Side-chain swaps in a minibinder against a bacterial thermonuclease family protein

An arginine on a strand, offering both a positive charge and a long stem to pack against, was the most distinctive residue of this site on a bacterial thermonuclease family protein. All structures and binding effects here were computed, so none should be taken as an experimental result.

Target sequence: MSLTLTSVTSVADTRFQGKAVRVLDGDTIEVLADGNRNVRVRLANIDAPEKTQPFGQKSKEHLIDLVAGKNVEVIDVGGDQYGRRIGRILVDGQEANVEQVRSGLAWVYSRYNHDGQLPSLENTARSQRIGLWVDPKPQAPWEFRRGQK

Starting 88-residue minibinder: MLKKKLRKKTQKISPKLERKLVRVAMAVFGVNPPVDEFNEEEKKYLKLIKDYFKEEGVHLEVEDGKLSDEEFEFILEVLYEFLEELEQ

In silico complex, binder last:
Amino acid sequence: MSLTLTSVTSVADTRFQGKAVRVLDGDTIEVLADGNRNVRVRLANIDAPEKTQPFGQKSKEHLIDLVAGKNVEVIDVGGDQYGRRIGRILVDGQEANVEQVRSGLAWVYSRYNHDGQLPSLENTARSQRIGLWVDPKPQAPWEFRRGQK
Amino acid sequence: MLKKKLRKKTQKISPKLERKLVRVAMAVFGVNPPVDEFNEEEKKYLKLIKDYFKEEGVHLEVEDGKLSDEEFEFILEVLYEFLEELEQ
Repeated sequence: MSLTLTSVTSVADTRFQGKAVRVLDGDTIEVLADGNRNVRVRLANIDAPEKTQPFGQKSKEHLIDLVAGKNVEVIDVGGDQYGRRIGRILVDGQEANVEQVRSGLAWVYSRYNHDGQLPSLENTARSQRIGLWVDPKPQAPWEFRRGQK
Repeated sequence: MLKKKLRKKTQKISPKLERKLVRVAMAVFGVNPPVDEFNEEEKKYLKLIKDYFKEEGVHLEVEDGKLSDEEFEFILEVLYEFLEELEQ
């Protein structure tokens, strides 16, 4: 009856909170969850430039400005088989995933995107030449990774 | 569990140096001991570890110079990553 509220939220729509203690790059953070181990979270729906790619450092720095040292809420949309969570990061009334795209510091990962607002935000950043879109021919991170083999 | 992983990661560094570097890493976040107790070698590592933590995007606010068990283990994990990079 009413005592099952916690079980309803834990299965399909898992959420947890913690301090964002590390930003590895523009789409990966580590969250120190309450009473648990350090959890690595990949930001859902987006793909940021690699560390060695143009704008990789700027994308990382922007994510640091958004989340570092702050209590965040992670909406877990799945985990990979290698121990990372895939999630949407809520902090300061914003979603960091969305802000990375809005600022021209991440691509929409169109094959896997489940957020219908992101394509138009990316298009706006492109048209305004914001962030990585100052480059007339920017290389997508998945293409960059392919060349790194 | 984690204790075993951490011991394996520090196998190339003497236990004496390891204990000193743990104290140095904690000092980055304002946890005792006082910095003026560090010799020249430890002061060199303090700068290197501080720079590494900054480059890796580590951000940890430590209240009143006290760490939770989780925070302590996190700092150790990052410290051992740094030490592994020193070994090339």

That arginine, target R22, formed salt bridges with binder E56 in helix 2 and E81 in helix 3. The binder loop between those helices ran along the target strand, with G57 and H59 hydrogen bonding backbone to backbone with target V23 and V21, respectively. Below, residues belong to the binder unless marked as the target's. Each trial was compared with the working design, meaning the best one so far.

1. E81K was predicted to bind worse. The swap put a positive charge in helix 3 where glutamate had paired with target R22, and the variant could not be placed reliably on the target. Trading attraction for repulsion was the likely cause.

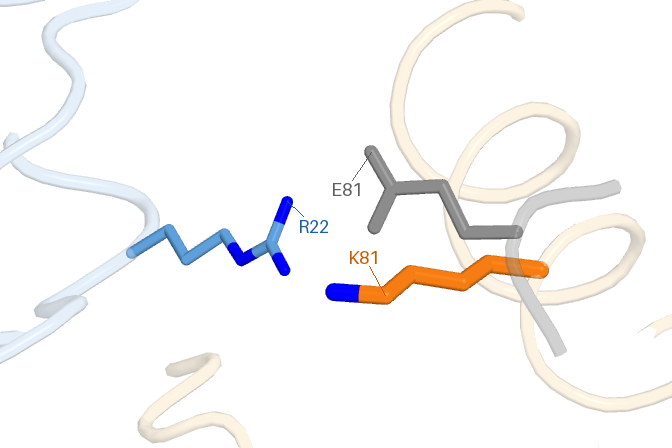
E81K beside target R22, with the old side chain gray, the new one orange and the target residue blue. Each close-up shows one of several predicted models, with close polar atoms joined by dashes; a bond that most other predictions lack is treated as absent in the text.

2. For E61W, the computed effect on binding was unfavorable. Loop residue E61 had only grazed target K19, and the tryptophan variant had no dependable binding geometry. With so little contact to lose, the bulk of the new ring may have been the problem.

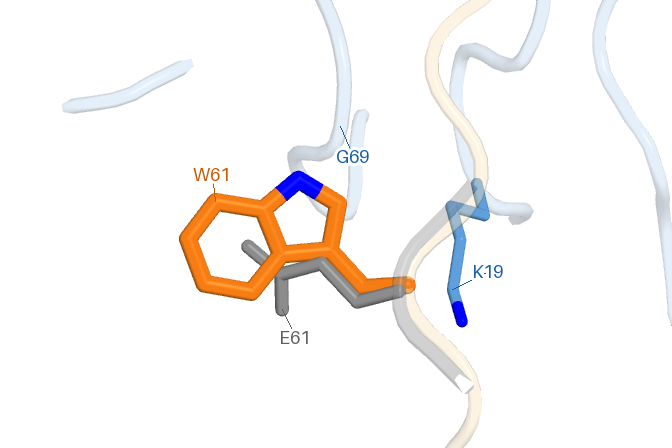
E61W with target K19 and G69.

3. The H59F variant was expected to bind more avidly, and it became the working design. Histidine had rested against target A68 and G69. Phenylalanine kept the backbone bond to target V21 and packed against target I64 and A68, a nonpolar patch that plausibly suited the greasier ring. E71 also gained contact with target L32.

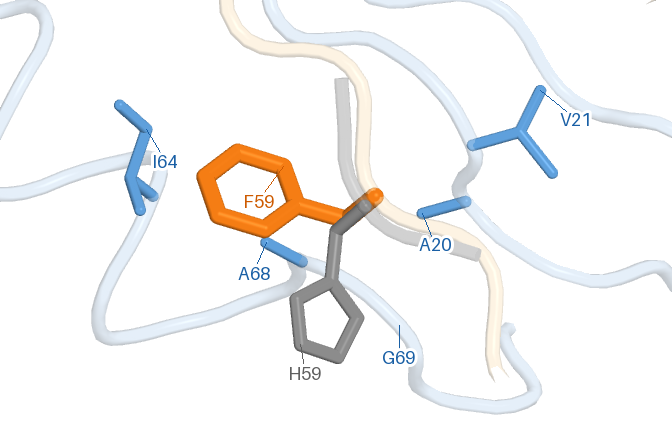
H59F among target A20, V21, I64, A68 and G69.

4. Given V58I+E70S, the binder was predicted to bind better, and both swaps were kept. Loop position 58 still lay against target R22, and position 70 in helix 3 against target L32, while F74 lost contact with target R22 and N38. Isoleucine may have covered the arginine's stem better, or serine may have spared the leucine a charged neighbor, but neither swap was tested alone.

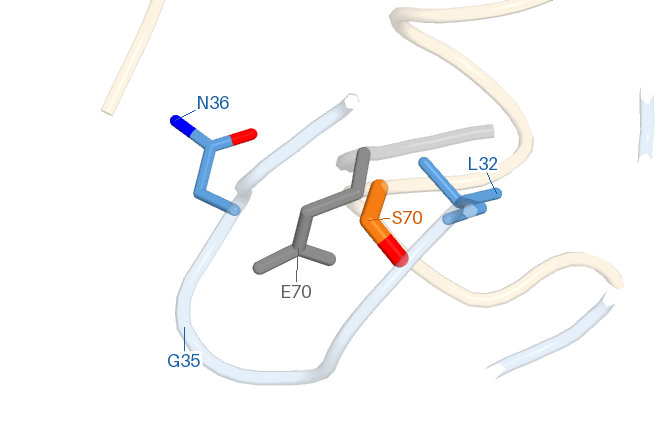
E70S with target L32, G35 and N36.

5. The modelled outcome for E56W+F59W was a large loss against the working design. E56 had supplied a salt bridge to target R22, and F59 the packing against target I64 and A68. No convincing complex emerged with the tryptophans, which could reflect lost charge, added bulk or both.

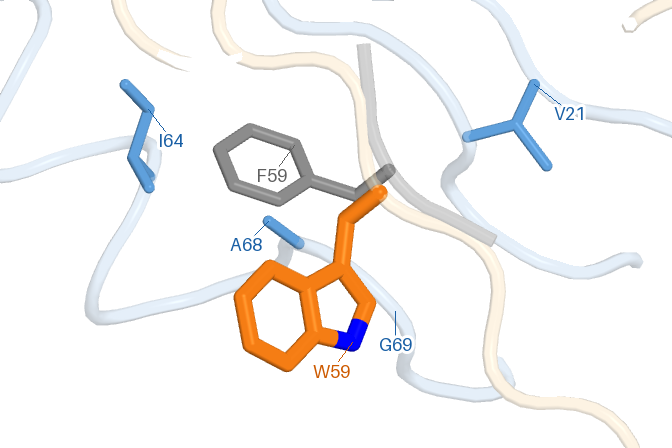
F59W with target V21, I64, A68 and G69.

6. For E56L+E71Q+E73D+E77M, the prediction was far worse binding. The swaps removed the charges that paired E56 with target R22 and E71 with target K19, and the binder's placement became uncertain. E73 and E77 in helix 3 had merely brushed target N36 and N38, so the lost salt bridges were the likelier explanation, though neither was isolated.

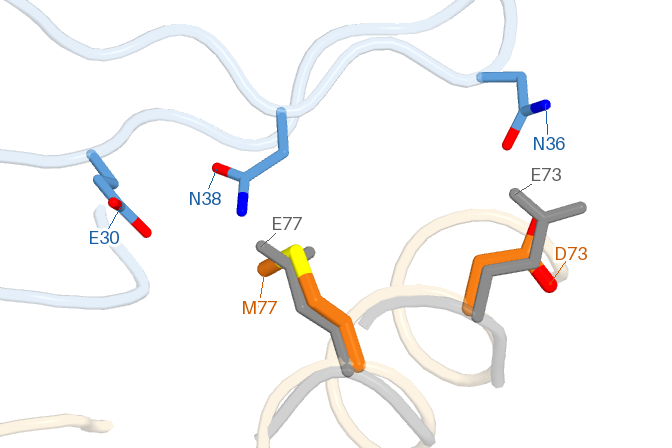
E77M and E73D, laid onto the earlier design's pose, with target E30, N36 and N38.

7. E63L had a strongly unfavorable predicted effect on binding. The loop glutamate had only skimmed target K19, leucine made no lasting target contact, and S70 gained a backbone hydrogen bond to target N36. These small changes did not explain so large a drop.

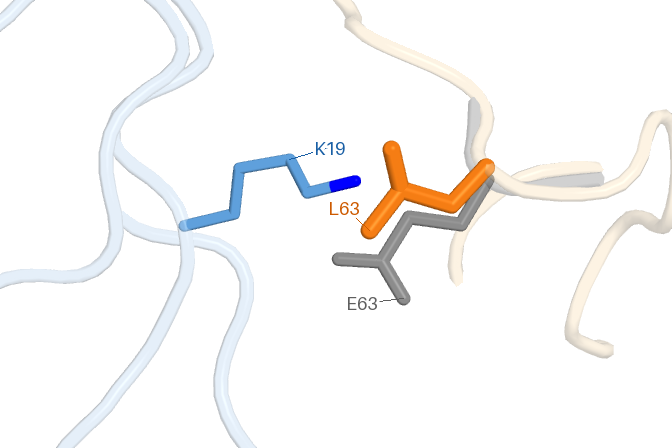
E63L with target K19.

8. The K3D+F74M variant was expected to bind far less avidly than the working design, and its position on the target was unresolved. Loop residue K3 had made no steady target contact, whereas F74 in helix 3 had leaned on target V21. Flexible methionine may have been a poor substitute for the flat ring, but K3D could also have contributed.

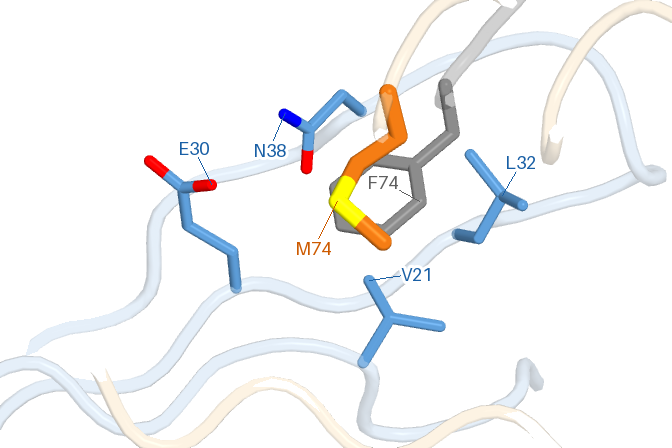
F74M with target V21, E30, L32 and N38.

9. With E55R+E63S+S70A+E71D, the binder was predicted to bind worse. Position 55 in helix 2 kept its backbone hydrogen bond to target K60, and position 63 lost its faint touch on target K19. Alanine at 70 left target L32 to pack against target N36 and form a backbone hydrogen bond with it. The shorter D71 kept the salt bridge to target K19 but also let go of target L32, so uncovering that leucine was one plausible cost.

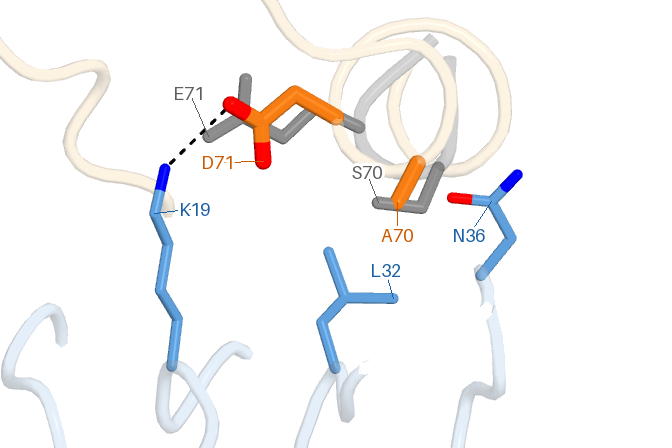
S70A and E71D with target K19, L32 and N36.

10. The computed outcome for E63A+F74M was a large loss. The glutamate near target K19 and the ring against target V21 were both gone, and no reliable pose remained. F74M had again appeared in a poor variant, but replacing E63 alone had also been costly in trial 7, so the blame could not be assigned.

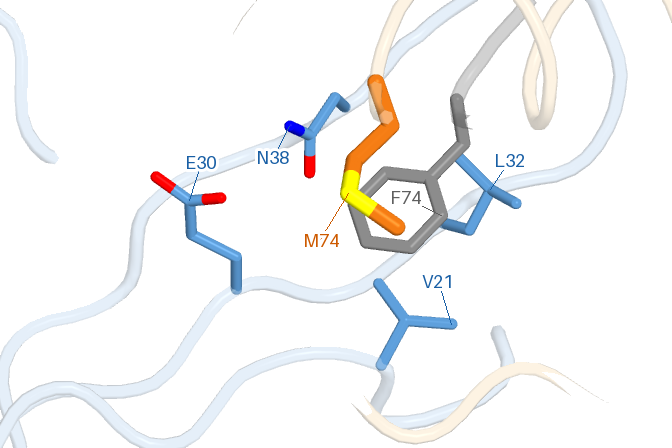
F74M near target V21, E30, L32 and N38.

11. F59L+E73D drew a prediction of worse binding. Leucine kept the backbone bond to target V21 and touched target A20, V21 and R22 as well as I64 and A68. Position 73 lost its marginal contact with target N36, and F74 regained target R22. The wider spread of contacts did not account for the decline.

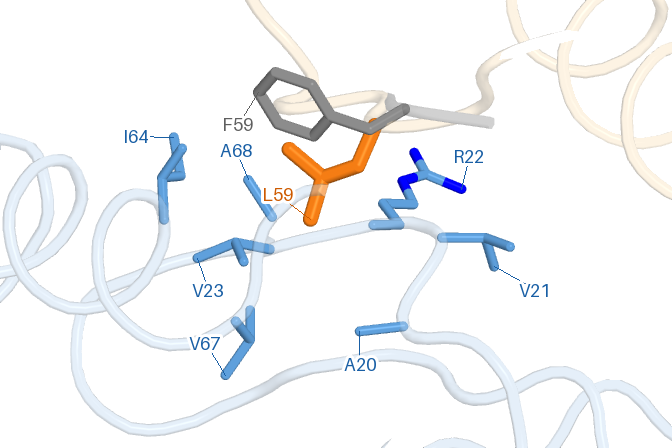
F59L among target A20, V21, R22, V23, I64, V67 and A68.

12. The modelled effect of E55D+F59W+E61Y+E77Q on binding was strongly unfavorable. D55, W59 and Y61 kept their backbone hydrogen bonds to target K60, V21 and K19, respectively, and Q77 still hardly reached target N38. However, W59 lost target I64 while retaining A68, and Y61 lost the packing against target G69 that E61 had by then acquired. The larger rings may have fitted poorly, consistent with trials 2 and 5, though no swap was isolated here.

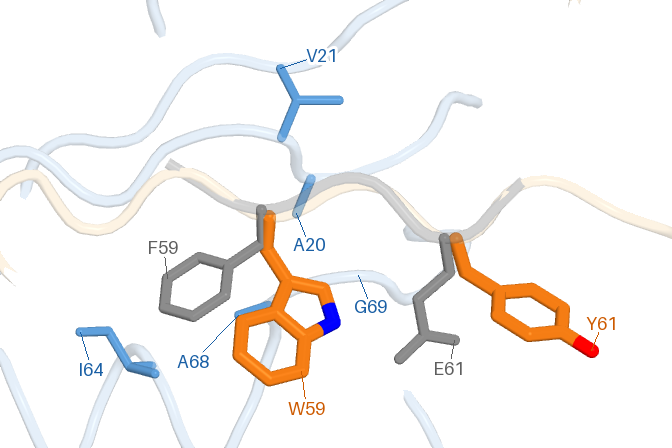
F59W and E61Y with target A20, V21, I64, A68 and G69.

13. The F59A+E61V variant was expected to bind more avidly, and it became the working design. Alanine gave up target I64 but packed against target V21 and A68, and its backbone now bonded to target G69 as well as V21. V61 preserved the contacts with target K19 and G69, while neighboring L60 gained backbone pairing and packing with target V21. Together, the smaller side chains may have let the loop settle closer to the strand.

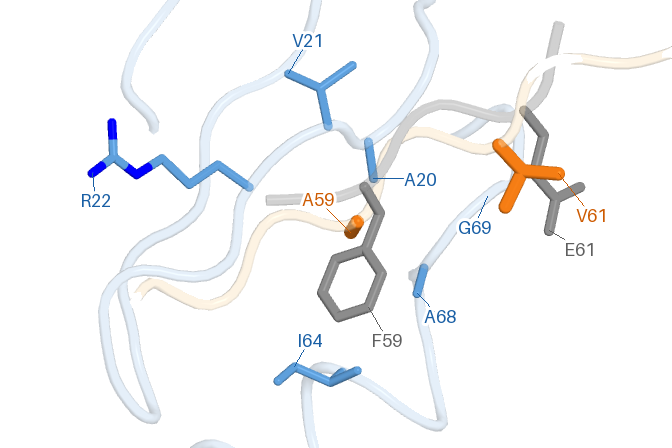
F59A and E61V with target A20, V21, R22, I64, A68 and G69.

14. Given L46Y, the binder was predicted to bind about as well as before, and the swap was not kept. Neither leucine nor tyrosine at this helix 2 position made a persistent target contact, which fitted the neutral result.

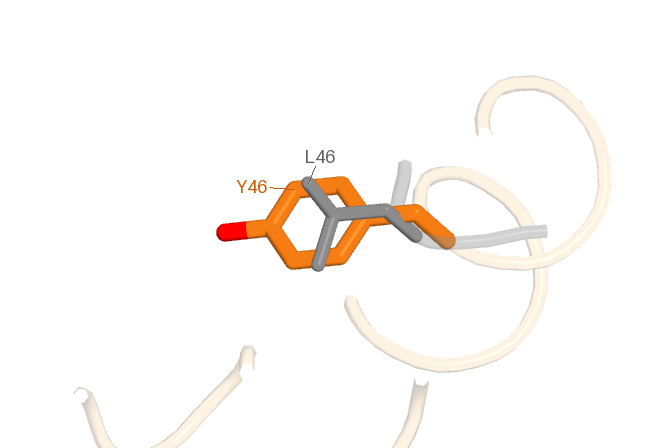
L46Y, with no target residue close enough to be drawn.

15. Against the working design, L60G+V78Q was a large predicted loss. L60 had paired with and packed against target V21, while V78 in helix 3 had lightly touched target R22. The variant could not be positioned with confidence. Glycine may have loosened the loop as well as removing its packing, and polar glutamine may have disturbed the helix's surroundings.

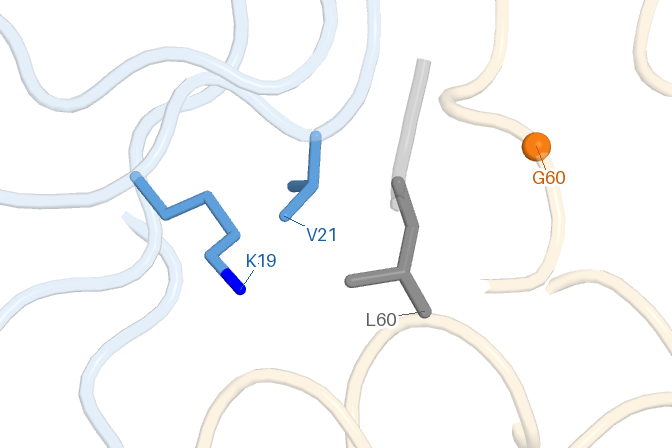
L60G, laid onto the earlier design's pose, with target K19 and V21.

16. For P33V+F38L+A59F+E63P, the prediction was better binding, and all four swaps were carried forward. Phenylalanine reached target I64 again and kept target A68 and the backbone bond to target V21, but gave up the bond to target G69. Positions 59 and 60 stopped packing against target V21, L60 lost its backbone pairing there, and F74 gained target L32. Loop positions 33, 38 and 63 had no stable target contact before or after, but could have influenced the binder's shape, so A59F could not take sole credit.

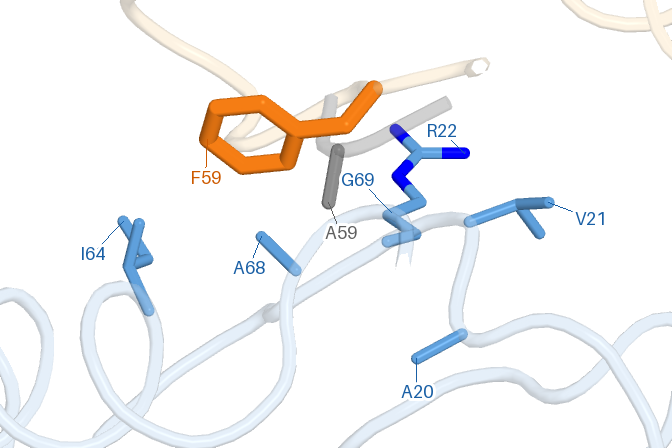
A59F with target A20, V21, R22, I64, A68 and G69.

17. The computed effect of E81Q on binding was strongly unfavorable. Glutamine, nearly the same size as glutamate but neutral, reduced the salt bridge with target R22 to a hydrogen bond. Along with trial 1, this suggested that the negative charge itself mattered.

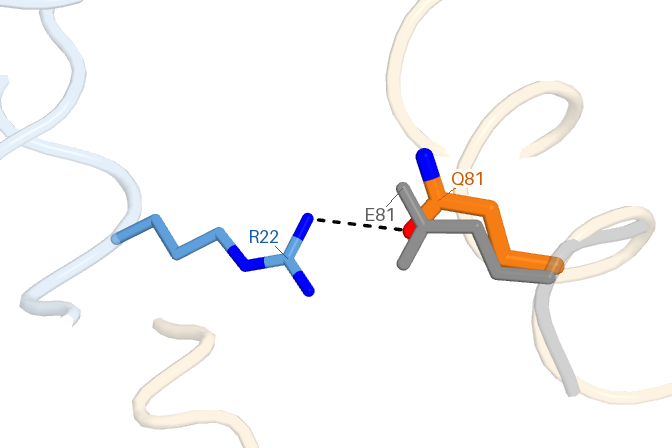
E81Q with target R22.

18. The S70T variant was expected to bind about as well as the working design, so serine stayed. Threonine kept the packing against target L32 and N36 and added a hydrogen bond to the latter. That bond may have gained little because it replaced similar bonds to water.

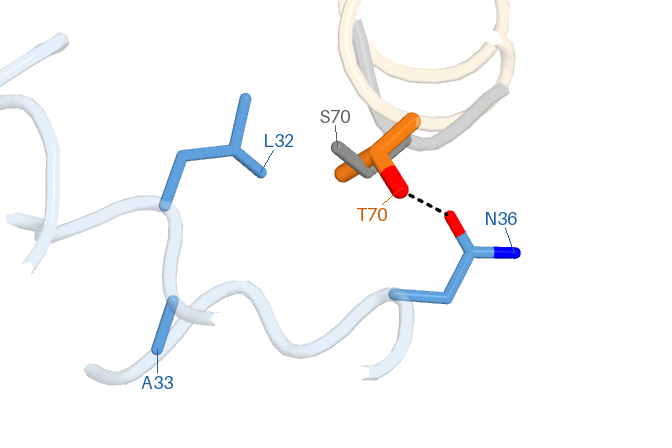
S70T with target L32, A33 and N36.

The best design overall came from trial 16. It carried P33V+F38L+V58I+H59F+E61V+E63P+E70S and was predicted to bind far better than the start, with a confidently modelled interface.

Final sequence: MLKKKLRKKTQKISPKLERKLVRVAMAVFGVNVPVDELNEEEKKYLKLIKDYFKEEGIFLVVPDGKLSDSEFEFILEVLYEFLEELEQ

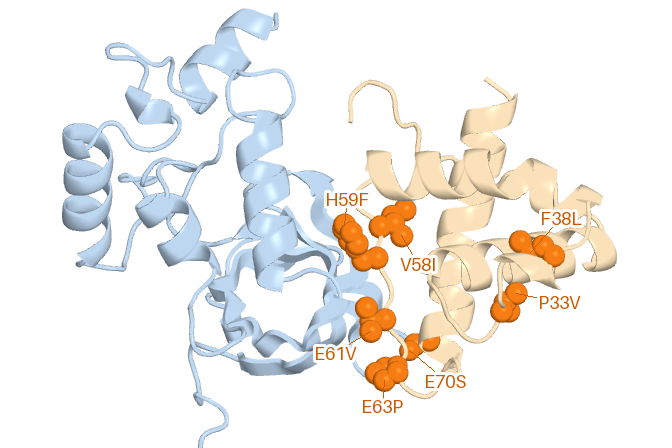
The whole final complex, with the target pale blue, the binder pale orange and the side chains that differ from the start as orange spheres.

The predictions favored a binder that met the target's basic residues with acids. The clearest case was glutamate at 81 facing target R22, where both lysine and glutamine fared poorly. E56 facing the same arginine and E71 facing target K19 also looked worth keeping, though they were changed only alongside other residues.

Along the target strand, the models favored backbone pairing from G57 and position 59 to target V23 and V21, supported by nonpolar side chains: isoleucine at 58 against target R22, phenylalanine at 59 against target I64 and A68, leucine at 60, and valine at 61 against target G69. Alanine also served at 59 when paired with V61. In helix 3, the preferred arrangement had F74 over target V21 and L32, and a small serine or threonine at 70 beside target L32 and N36.

The predictions argued against removing the salt-bridging acids, placing large aromatics at 61, or using leucine at 63, although proline was accepted there. Tryptophan at 59, glycine at 60 and methionine at 74 were also disfavored, on the weaker evidence of combined swaps.